# Editing a nanobody against an LprI-like domain

A tryptophan sits on one of the helices that form this binding site, on a surface it shares with methionines, a tyrosine and several glutamates. The target is a lysozyme inhibitor LprI-like N-terminal domain-containing protein, possibly just one domain of it, and the binder is a 113-residue nanobody.

Target sequence: MRKLLIAGLLLLGAIAFAGKYENELTERMKVAEEKAQTGWDSGVRADMVNASLDLDKEWEKEMNKVYDLILKKLPAKEKTKFKSEQQKWLKNRESQVQKAYDKYTKEEGPRMAGELAASERLSITKERVLELAKRYDKMNVKK

Starting nanobody: DVQLQASGGGSVQAGGSLRLSCVASQNISSLVYMGWYRQVPGSQRERVALIPHGYPNFAGSVEGRFTISRDNAKNSIYLQMNNLKPEDSAVYYCRAGRFISYWGQGTQVTVSS

Here is the predicted structure of the unmutated complex.
Amino acid sequence: MRKLLIAGLLLLGAIAFAGKYENELTERMKVAEEKAQTGWDSGVRADMVNASLDLDKEWEKEMNKVYDLILKKLPAKEKTKFKSEQQKWLKNRESQVQKAYDKYTKEEGPRMAGELAASERLSITKERVLELAKRYDKMNVKK
Amino acid sequence: DVQLQASGGGSVQAGGSLRLSCVASQNISSLVYMGWYRQVPGSQRERVALIPHGYPNFAGSVEGRFTISRDNAKNSIYLQMNNLKPEDSAVYYCRAGRFISYWGQGTQVTVSS
């Protein structure tokens, strides 16, 4: 029901459409994503882990870019809060990845845990970048 | 929450085939755990196959006999089980998620000699 009606109920589908920055970001990242897929498809454990770690680094570069763009548009009073939010997020990501590694080690053993934890880190980073991109797009619409 | 609905279990004779399906309630393209586990009563649940990014990771006991796939457009993962053996008899569970992961309801697979 909820996702059937994009054409009939405009506001239910409004969040489904990416803004300009998010679309450009996704297009820009296609090459890095395709390179990662090649590593994941290799079947060589080190290459599969490195595919996730290398793609995470590329997404982190994009995180820093959109973080700076948001910071530039924020009023001075809001900049300190945003910087603090991002620092807390960075610390929380590291804690989350360690907890994920420990859990995956118990469940799947250390070999799989490395692969799964690298994938977890990538997912956490990518999710944040897309969140910041959406935030930046919203800031641009209001002008 | 991700809700998972598994199907396709049943009874077959040794050497037979079954196909398990698992449908997720939301988009699965960014999930880390995508796969199948099985459990025999009195034992721990064990991995059968995972496919986090498209290259499958199988338990040694099923390698060469089972294949796994994911269809992100249909929010689904599939387990094709060929050349089934009595030791493959178990309750099969699909799993999907990230650090917090979700389990489908079990589906019984019974292989008679």

Every structure and effect described here comes from computation, not measurement. Residues are numbered sequentially along each chain rather than by an antibody scheme. Each trial edits the nanobody and compares it with the running best, initially the starting design.

## Trial 1: Tyr33Glu, Pro52Ile, Tyr55Phe and Arg98Ser

These four edits have a clear predicted consequence for complex formation: a large loss. In CDR1, Tyr33 packs against target Tyr104 and Leu116 and hydrogen-bonds to Glu107, which a glutamate could repel. In CDR3, serine cannot reproduce Arg98's salt bridges to target Glu120 and Glu127. The CDR2 edits alter Pro52, which grazes target Glu115, and Tyr55, which rests on target Gly43 and Met48. The variant has no reliable pose, so the charge changes are only suspects.

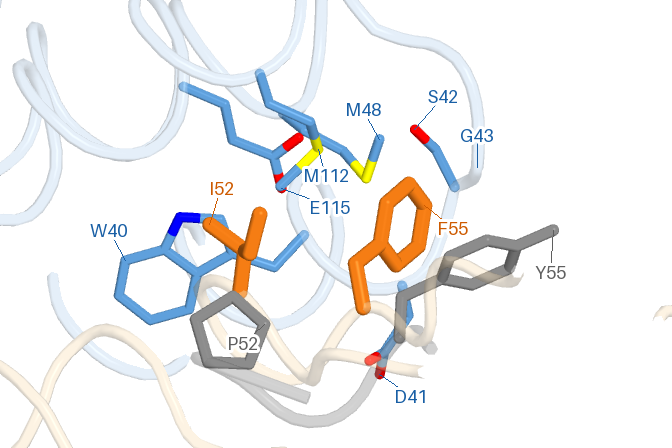
Tyr55Phe and Pro52Ile laid onto the earlier pose near target Trp40, Met48 and Glu115, with old side chains gray, new ones orange and target residues blue. Each close-up shows one of several predicted models, with close polar atoms joined by dashes; a bond that most other predictions lack is treated as absent in the text.

## Trial 2: Leu50Gly and Phe99Leu

Consider Leu50Gly with Phe99Leu. The pair is predicted to hurt binding badly. Leu50, in CDR2, lightly touches target Met112 and Leu116, while Phe99, in CDR3, lies against target Lys99, Ala100 and Lys103. Glycine could leave a cavity and loosen the backbone, but with no dependable placement and two edits at once, the cause stays open.

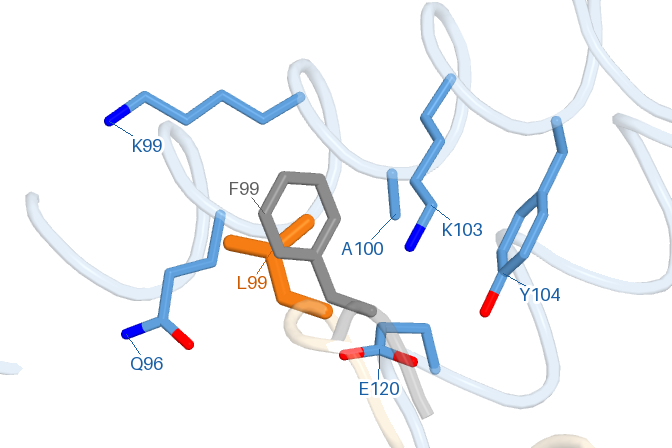
Phe99Leu among target Gln96, Lys99, Ala100, Lys103, Tyr104 and Glu120.

## Trial 3: Leu50Phe

With Leu50Phe installed, the nanobody is expected to be an inferior binder. Its position on the target becomes uncertain. Leucine's light contact with target Met112 and Leu116 might suggest room to spare, yet a rigid ring may not fit there.

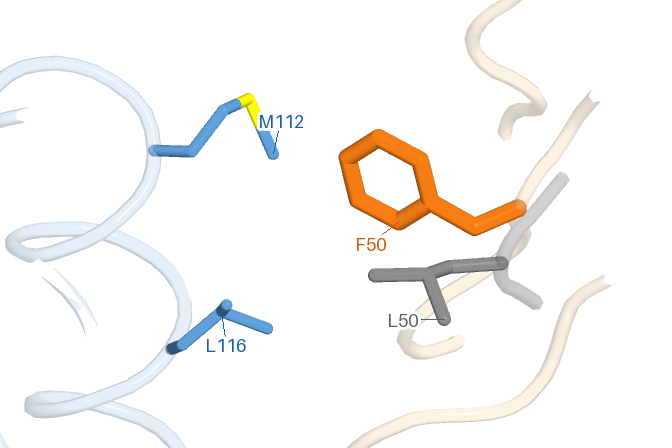
Leu50Phe beside target Met112 and Leu116.

## Trial 4: Tyr33Trp and His53Thr

The binder is changed by Tyr33Trp and His53Thr. What follows for predicted binding is severe impairment. His53, in CDR2, packs against target Trp40 and hydrogen-bonds to Ser119, a combination threonine may be too short to manage. Tryptophan meanwhile adds bulk at binder position 33 and removes the hydroxyl. Either change could explain why the model finds no convincing pose.

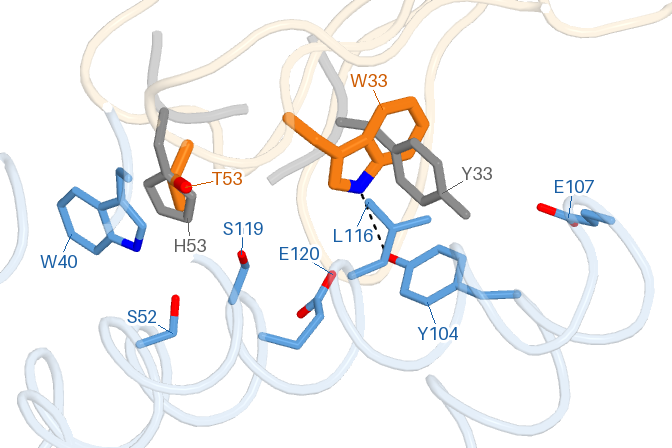
His53Thr and Tyr33Trp with target Trp40, Tyr104, Glu107, Leu116 and Ser119.

## Trial 5: Ser30His, Tyr55Asn, Phe99Tyr and Ile100Leu

For these four edits, the predicted call is reduced binding. Ser30, in CDR1, only brushes target Ser123, and Ile100, in CDR3, has no steady partner. Asparagine replaces the ring lying on target Met48, and Tyr99 adds a hydroxyl to the ring beside target Ala100. The new complex is too uncertain to show which matters.

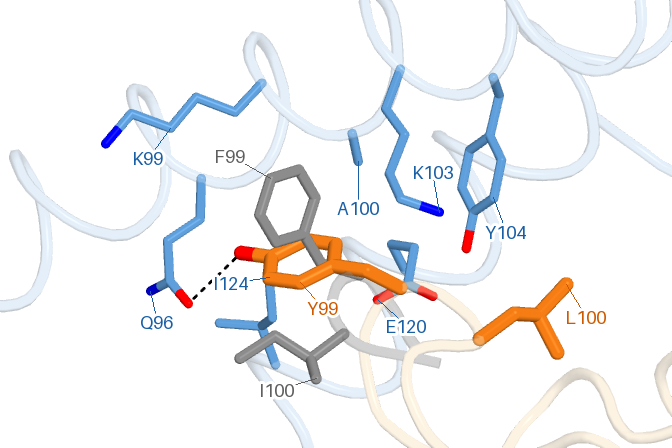
Phe99Tyr and Ile100Leu near target Gln96, Ala100, Lys103, Tyr104 and Ile124.

## Trial 6: Pro52Asp

Pro52Asp has this computed consequence for complex formation: a large loss. Proline makes only glancing contact with target Glu115, so aspartate would bring a negative charge close to another. Repulsion is a reasonable inference, though no trustworthy pose confirms it.

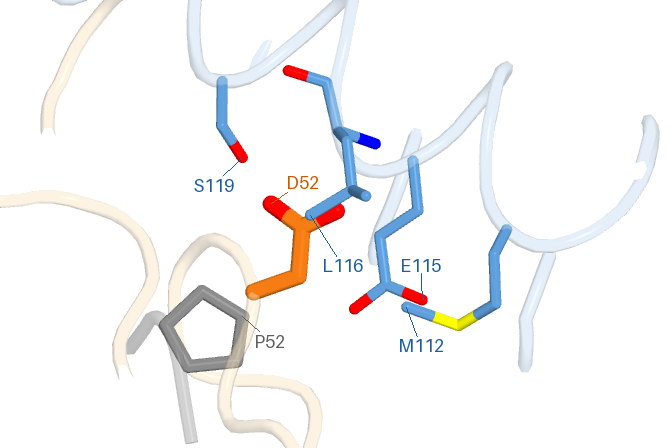
Pro52Asp laid onto the earlier pose near target Met112, Glu115, Leu116 and Ser119.

## Trial 7: Tyr55Ser, Phe58Tyr, Gly97Ala and Phe99Leu

Consider these edits across CDR2 and CDR3. Together they are predicted to help binding, and all four enter the running best. Ser55 trades tyrosine's packing for light contact with target Trp40, Gly43 and Met48. Leu99 packs on target Gln96, Lys99 and Ala100, keeping backbone hydrogen bonds with Lys103 and Glu120 but losing the one with Tyr104. Binder positions 58 and 97 make no steady contact before or after.

Elsewhere, binder Val32 gains packing on target Tyr104 and Glu120, and binder Tyr33 a hydrogen bond to target Glu108. Smaller side chains may let the loops settle differently, but no edit can take sole credit. Phe99Leu also appears in trial 2, which casts suspicion there on Leu50Gly.

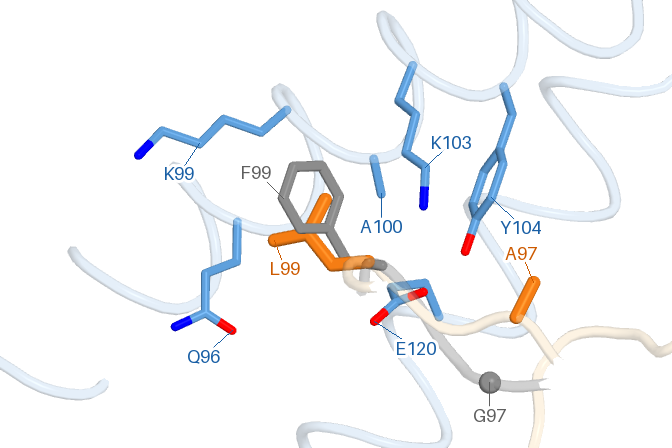
Phe99Leu and Gly97Ala near target Gln96, Lys99, Ala100, Tyr104 and Glu120.

## Trial 8: Ser30Asn, Gly54Gln, Arg95Gly and Ile100Gly

With these edits installed, the nanobody is expected to be a far inferior binder. Arg95, in CDR3, forms salt bridges with target Glu107 and Glu108, which glycine cannot supply. Ser30 has a backbone hydrogen bond with target Ser123, Gly54 skims target Trp40, and Ile100 grazes target Lys103. No pose is well supported, but lost charge pairing and a floppier CDR3 are plausible causes.

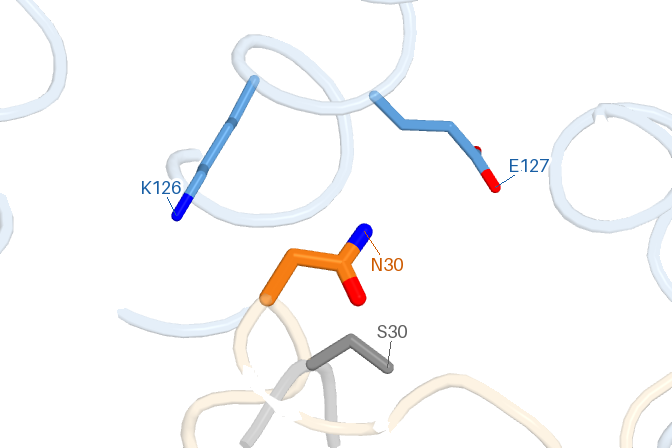
Ser30Asn near target Lys126 and Glu127.

## Trial 9: Asn57Asp and Ile100Pro

The binder is changed by Asn57Asp and Ile100Pro. What follows for modelled binding is severe impairment. Asp57, in CDR2, keeps asparagine's packing on target Met112 and adds a salt bridge to Arg111. However, Pro100 loses touch with target Lys103, binder Val32 leaves target Tyr104, and binder Tyr33 leaves target Glu108. Proline may distort CDR3, though the edits are not separated. A new salt bridge does not guarantee a better interface.

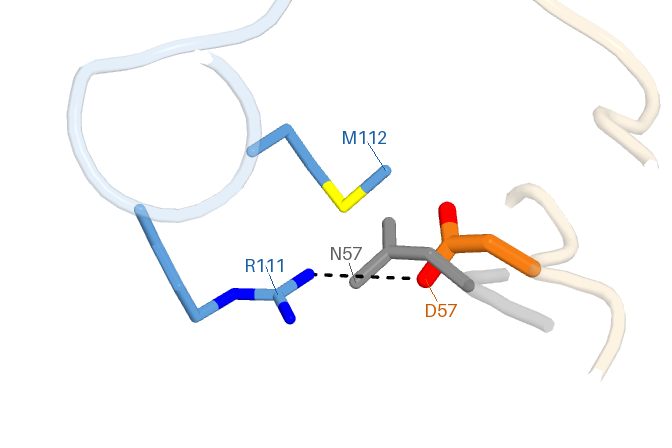
Asn57Asp beside target Arg111 and Met112.

## Trial 10: Tyr33Ala and Pro52Lys

For Tyr33Ala with Pro52Lys, the predicted call is enhanced binding, and both join the running best. Lys52 turns proline's faint contacts into packing on target Glu115 and Leu116 and a salt bridge with Glu115. Ala33 gives up tyrosine's contacts with target Tyr104 and Glu108 and only grazes Leu116.

The surroundings shift too. Binder Ala97 now packs on target Tyr104, and binder Ser55 hydrogen-bonds to the backbone of target Asp41, while binder Ser30 and Val32 lose contacts. Given the Pro52Asp result, charge complementarity is an appealing explanation, although alanine may contribute by freeing space.

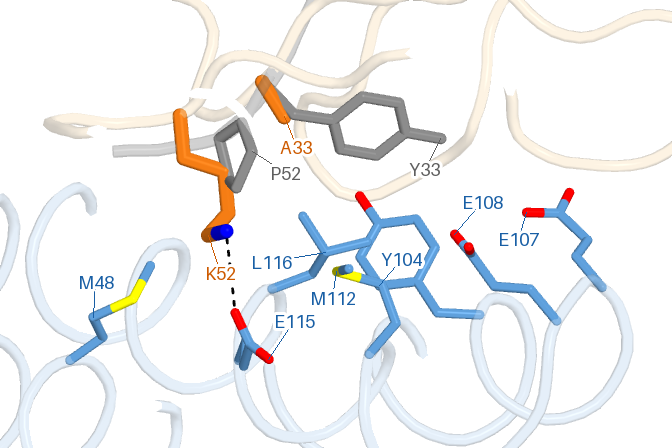
Tyr33Ala and Pro52Lys with target Tyr104, Glu108, Met112, Glu115 and Leu116.

## Trial 11: Gly54Val, Arg95Leu, Ala97Gln and Ser101Thr

The predicted consequence of these edits for complex formation is a large loss. Leucine cannot maintain Arg95's salt bridges. Valine and glutamine add bulk where Gly54 skims target Trp40 and Ala97 meets target Tyr104, and threonine could disturb Ser101's hydrogen bond to target Glu107. Without a credible pose, these explanations cannot be told apart.

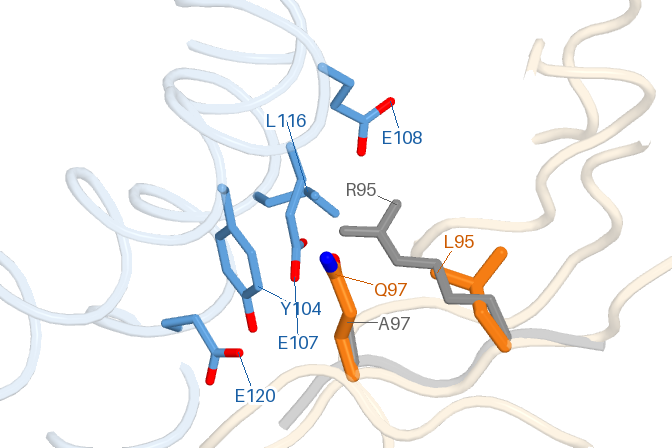
Ala97Gln and Arg95Leu laid onto the earlier pose near target Tyr104, Glu107 and Glu108.

## Trial 12: Leu99Thr

Consider Leu99Thr alone. It is predicted to hurt binding badly. Leu99 now packs against target Glu120 and makes backbone hydrogen bonds with Tyr104 and Glu120. The variant cannot be placed with confidence, perhaps because threonine, shorter, polar and branched near the backbone, fills this spot poorly.

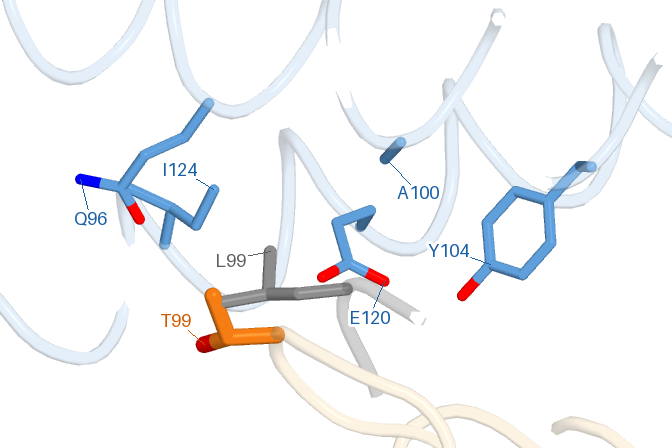
Leu99Thr among target Gln96, Ala100, Tyr104, Glu120 and Ile124.

## Trial 13: Leu99Trp and Ser101Arg

With Leu99Trp and Ser101Arg installed, the nanobody is expected to be a much poorer binder. Both edits enlarge CDR3 side chains that already meet the target, at Glu120 and Glu107 respectively. Arginine could in principle pair with target Glu107, but no reliable pose emerges. Crowding is one possible reason.

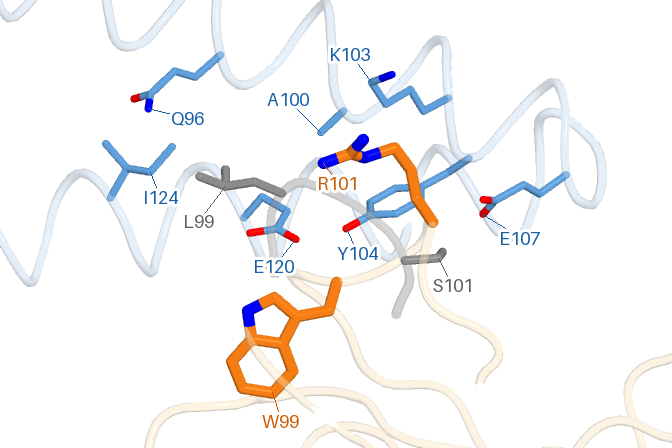
Leu99Trp and Ser101Arg laid onto the earlier pose near target Lys103, Tyr104, Glu107 and Glu120.

## Trial 14: His53Ala and Gly54Gln

The binder is changed by His53Ala and Gly54Gln. What follows for predicted binding is severe impairment. Alanine removes the ring that meets target Trp40 and Ser119, while glutamine adds a side chain near target Gln37, Trp40 and Asp41. The pose becomes uncertain, and lost packing or new crowding could each be responsible.

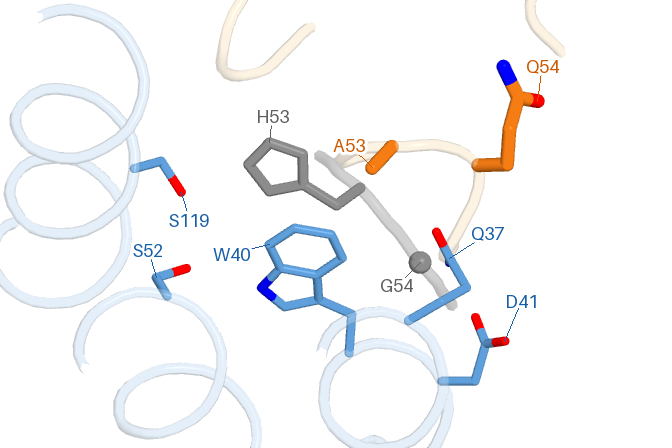
His53Ala and Gly54Gln laid onto the earlier pose near target Gln37, Trp40, Asp41 and Ser119.

## Trial 15: Ser55Thr, Arg95Lys, Arg98Leu and Ile100Thr

For this set, the predicted call is sharply reduced binding. Leu98 cannot form arginine's salt bridges with target Glu120 and Glu127. Lys95 keeps its charge but may not span target Glu107 and Glu108. The threonines alter Ser55, bonded to target Asp41, and Ile100, packed on target Lys103. No firm placement is available to apportion the effect.

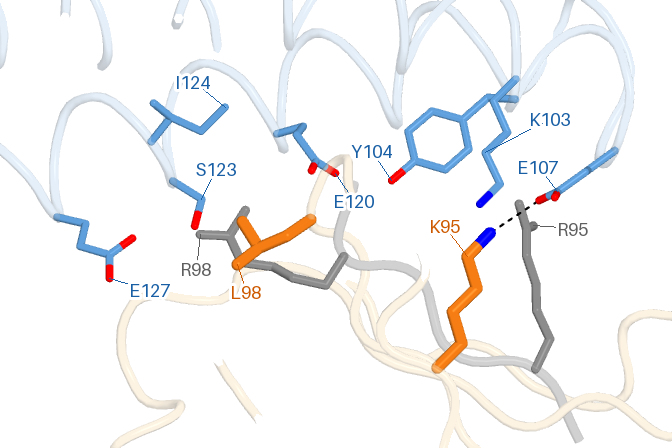
Arg98Leu and Arg95Lys near target Glu107, Glu120 and Glu127.

## Trial 16: Ile100Asp

Ile100Asp has this predicted consequence for complex formation: a gain, making it the running best. Aspartate keeps isoleucine's packing on target Lys103 and adds a salt bridge to it, along with a backbone hydrogen bond with target Tyr104. Binder framework residue Tyr37 also gains packing on target Glu108. This edit stands alone, so it earns the credit, most likely by answering a positive charge on a largely acidic surface.

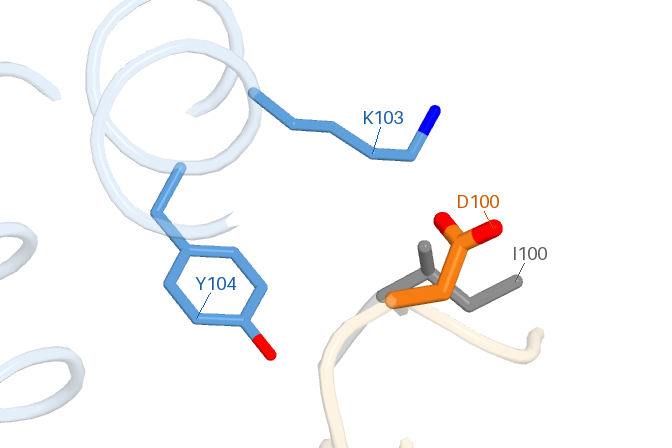
Ile100Asp beside target Lys103 and Tyr104.

## The resulting design

The overall best carries Tyr33Ala, Pro52Lys, Tyr55Ser, Phe58Tyr, Gly97Ala, Phe99Leu and Ile100Asp. It is predicted to bind far better than the starting design, with a confidently modelled interface.

Final nanobody: DVQLQASGGGSVQAGGSLRLSCVASQNISSLVAMGWYRQVPGSQRERVALIKHGSPNYAGSVEGRFTISRDNAKNSIYLQMNNLKPEDSAVYYCRAARLDSYWGQGTQVTVSS

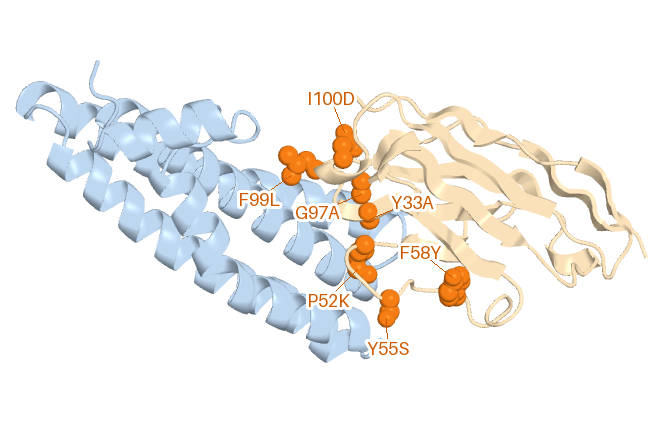
The whole final complex, with the target pale blue, the binder pale orange and the side chains that differ from the start as orange spheres.

## What this target wants from a binder

The predictions favor charges matched to their local partners. Binder Lys52 pairs with target Glu115, Arg95 with target Glu107 and Glu108, Arg98 with target Glu127, and Asp100 with target Lys103. The binder's framework takes part too, with Tyr37 and Arg47 both holding target Glu108.

Around these pairs, the models favor moderate hydrophobic side chains: binder Leu50 on target Met112, and binder Leu99 against target Gln96, Glu120 and Ile124. Binder His53 supplies a polar ring for target Trp40 and Ser119. Small residues serve at binder positions 33, 54, 55 and 97, and Ser101 offers a hydrogen bond to target Glu107, although these preferences rest on grouped edits.

The clearest things to avoid, each predicted to weaken binding on its own, are aspartate at binder position 52, phenylalanine at 50 and threonine at 99. Replacing binder His53, Arg95 or Arg98 also looks risky, since every variant that does so fares far worse, though always with other edits alongside.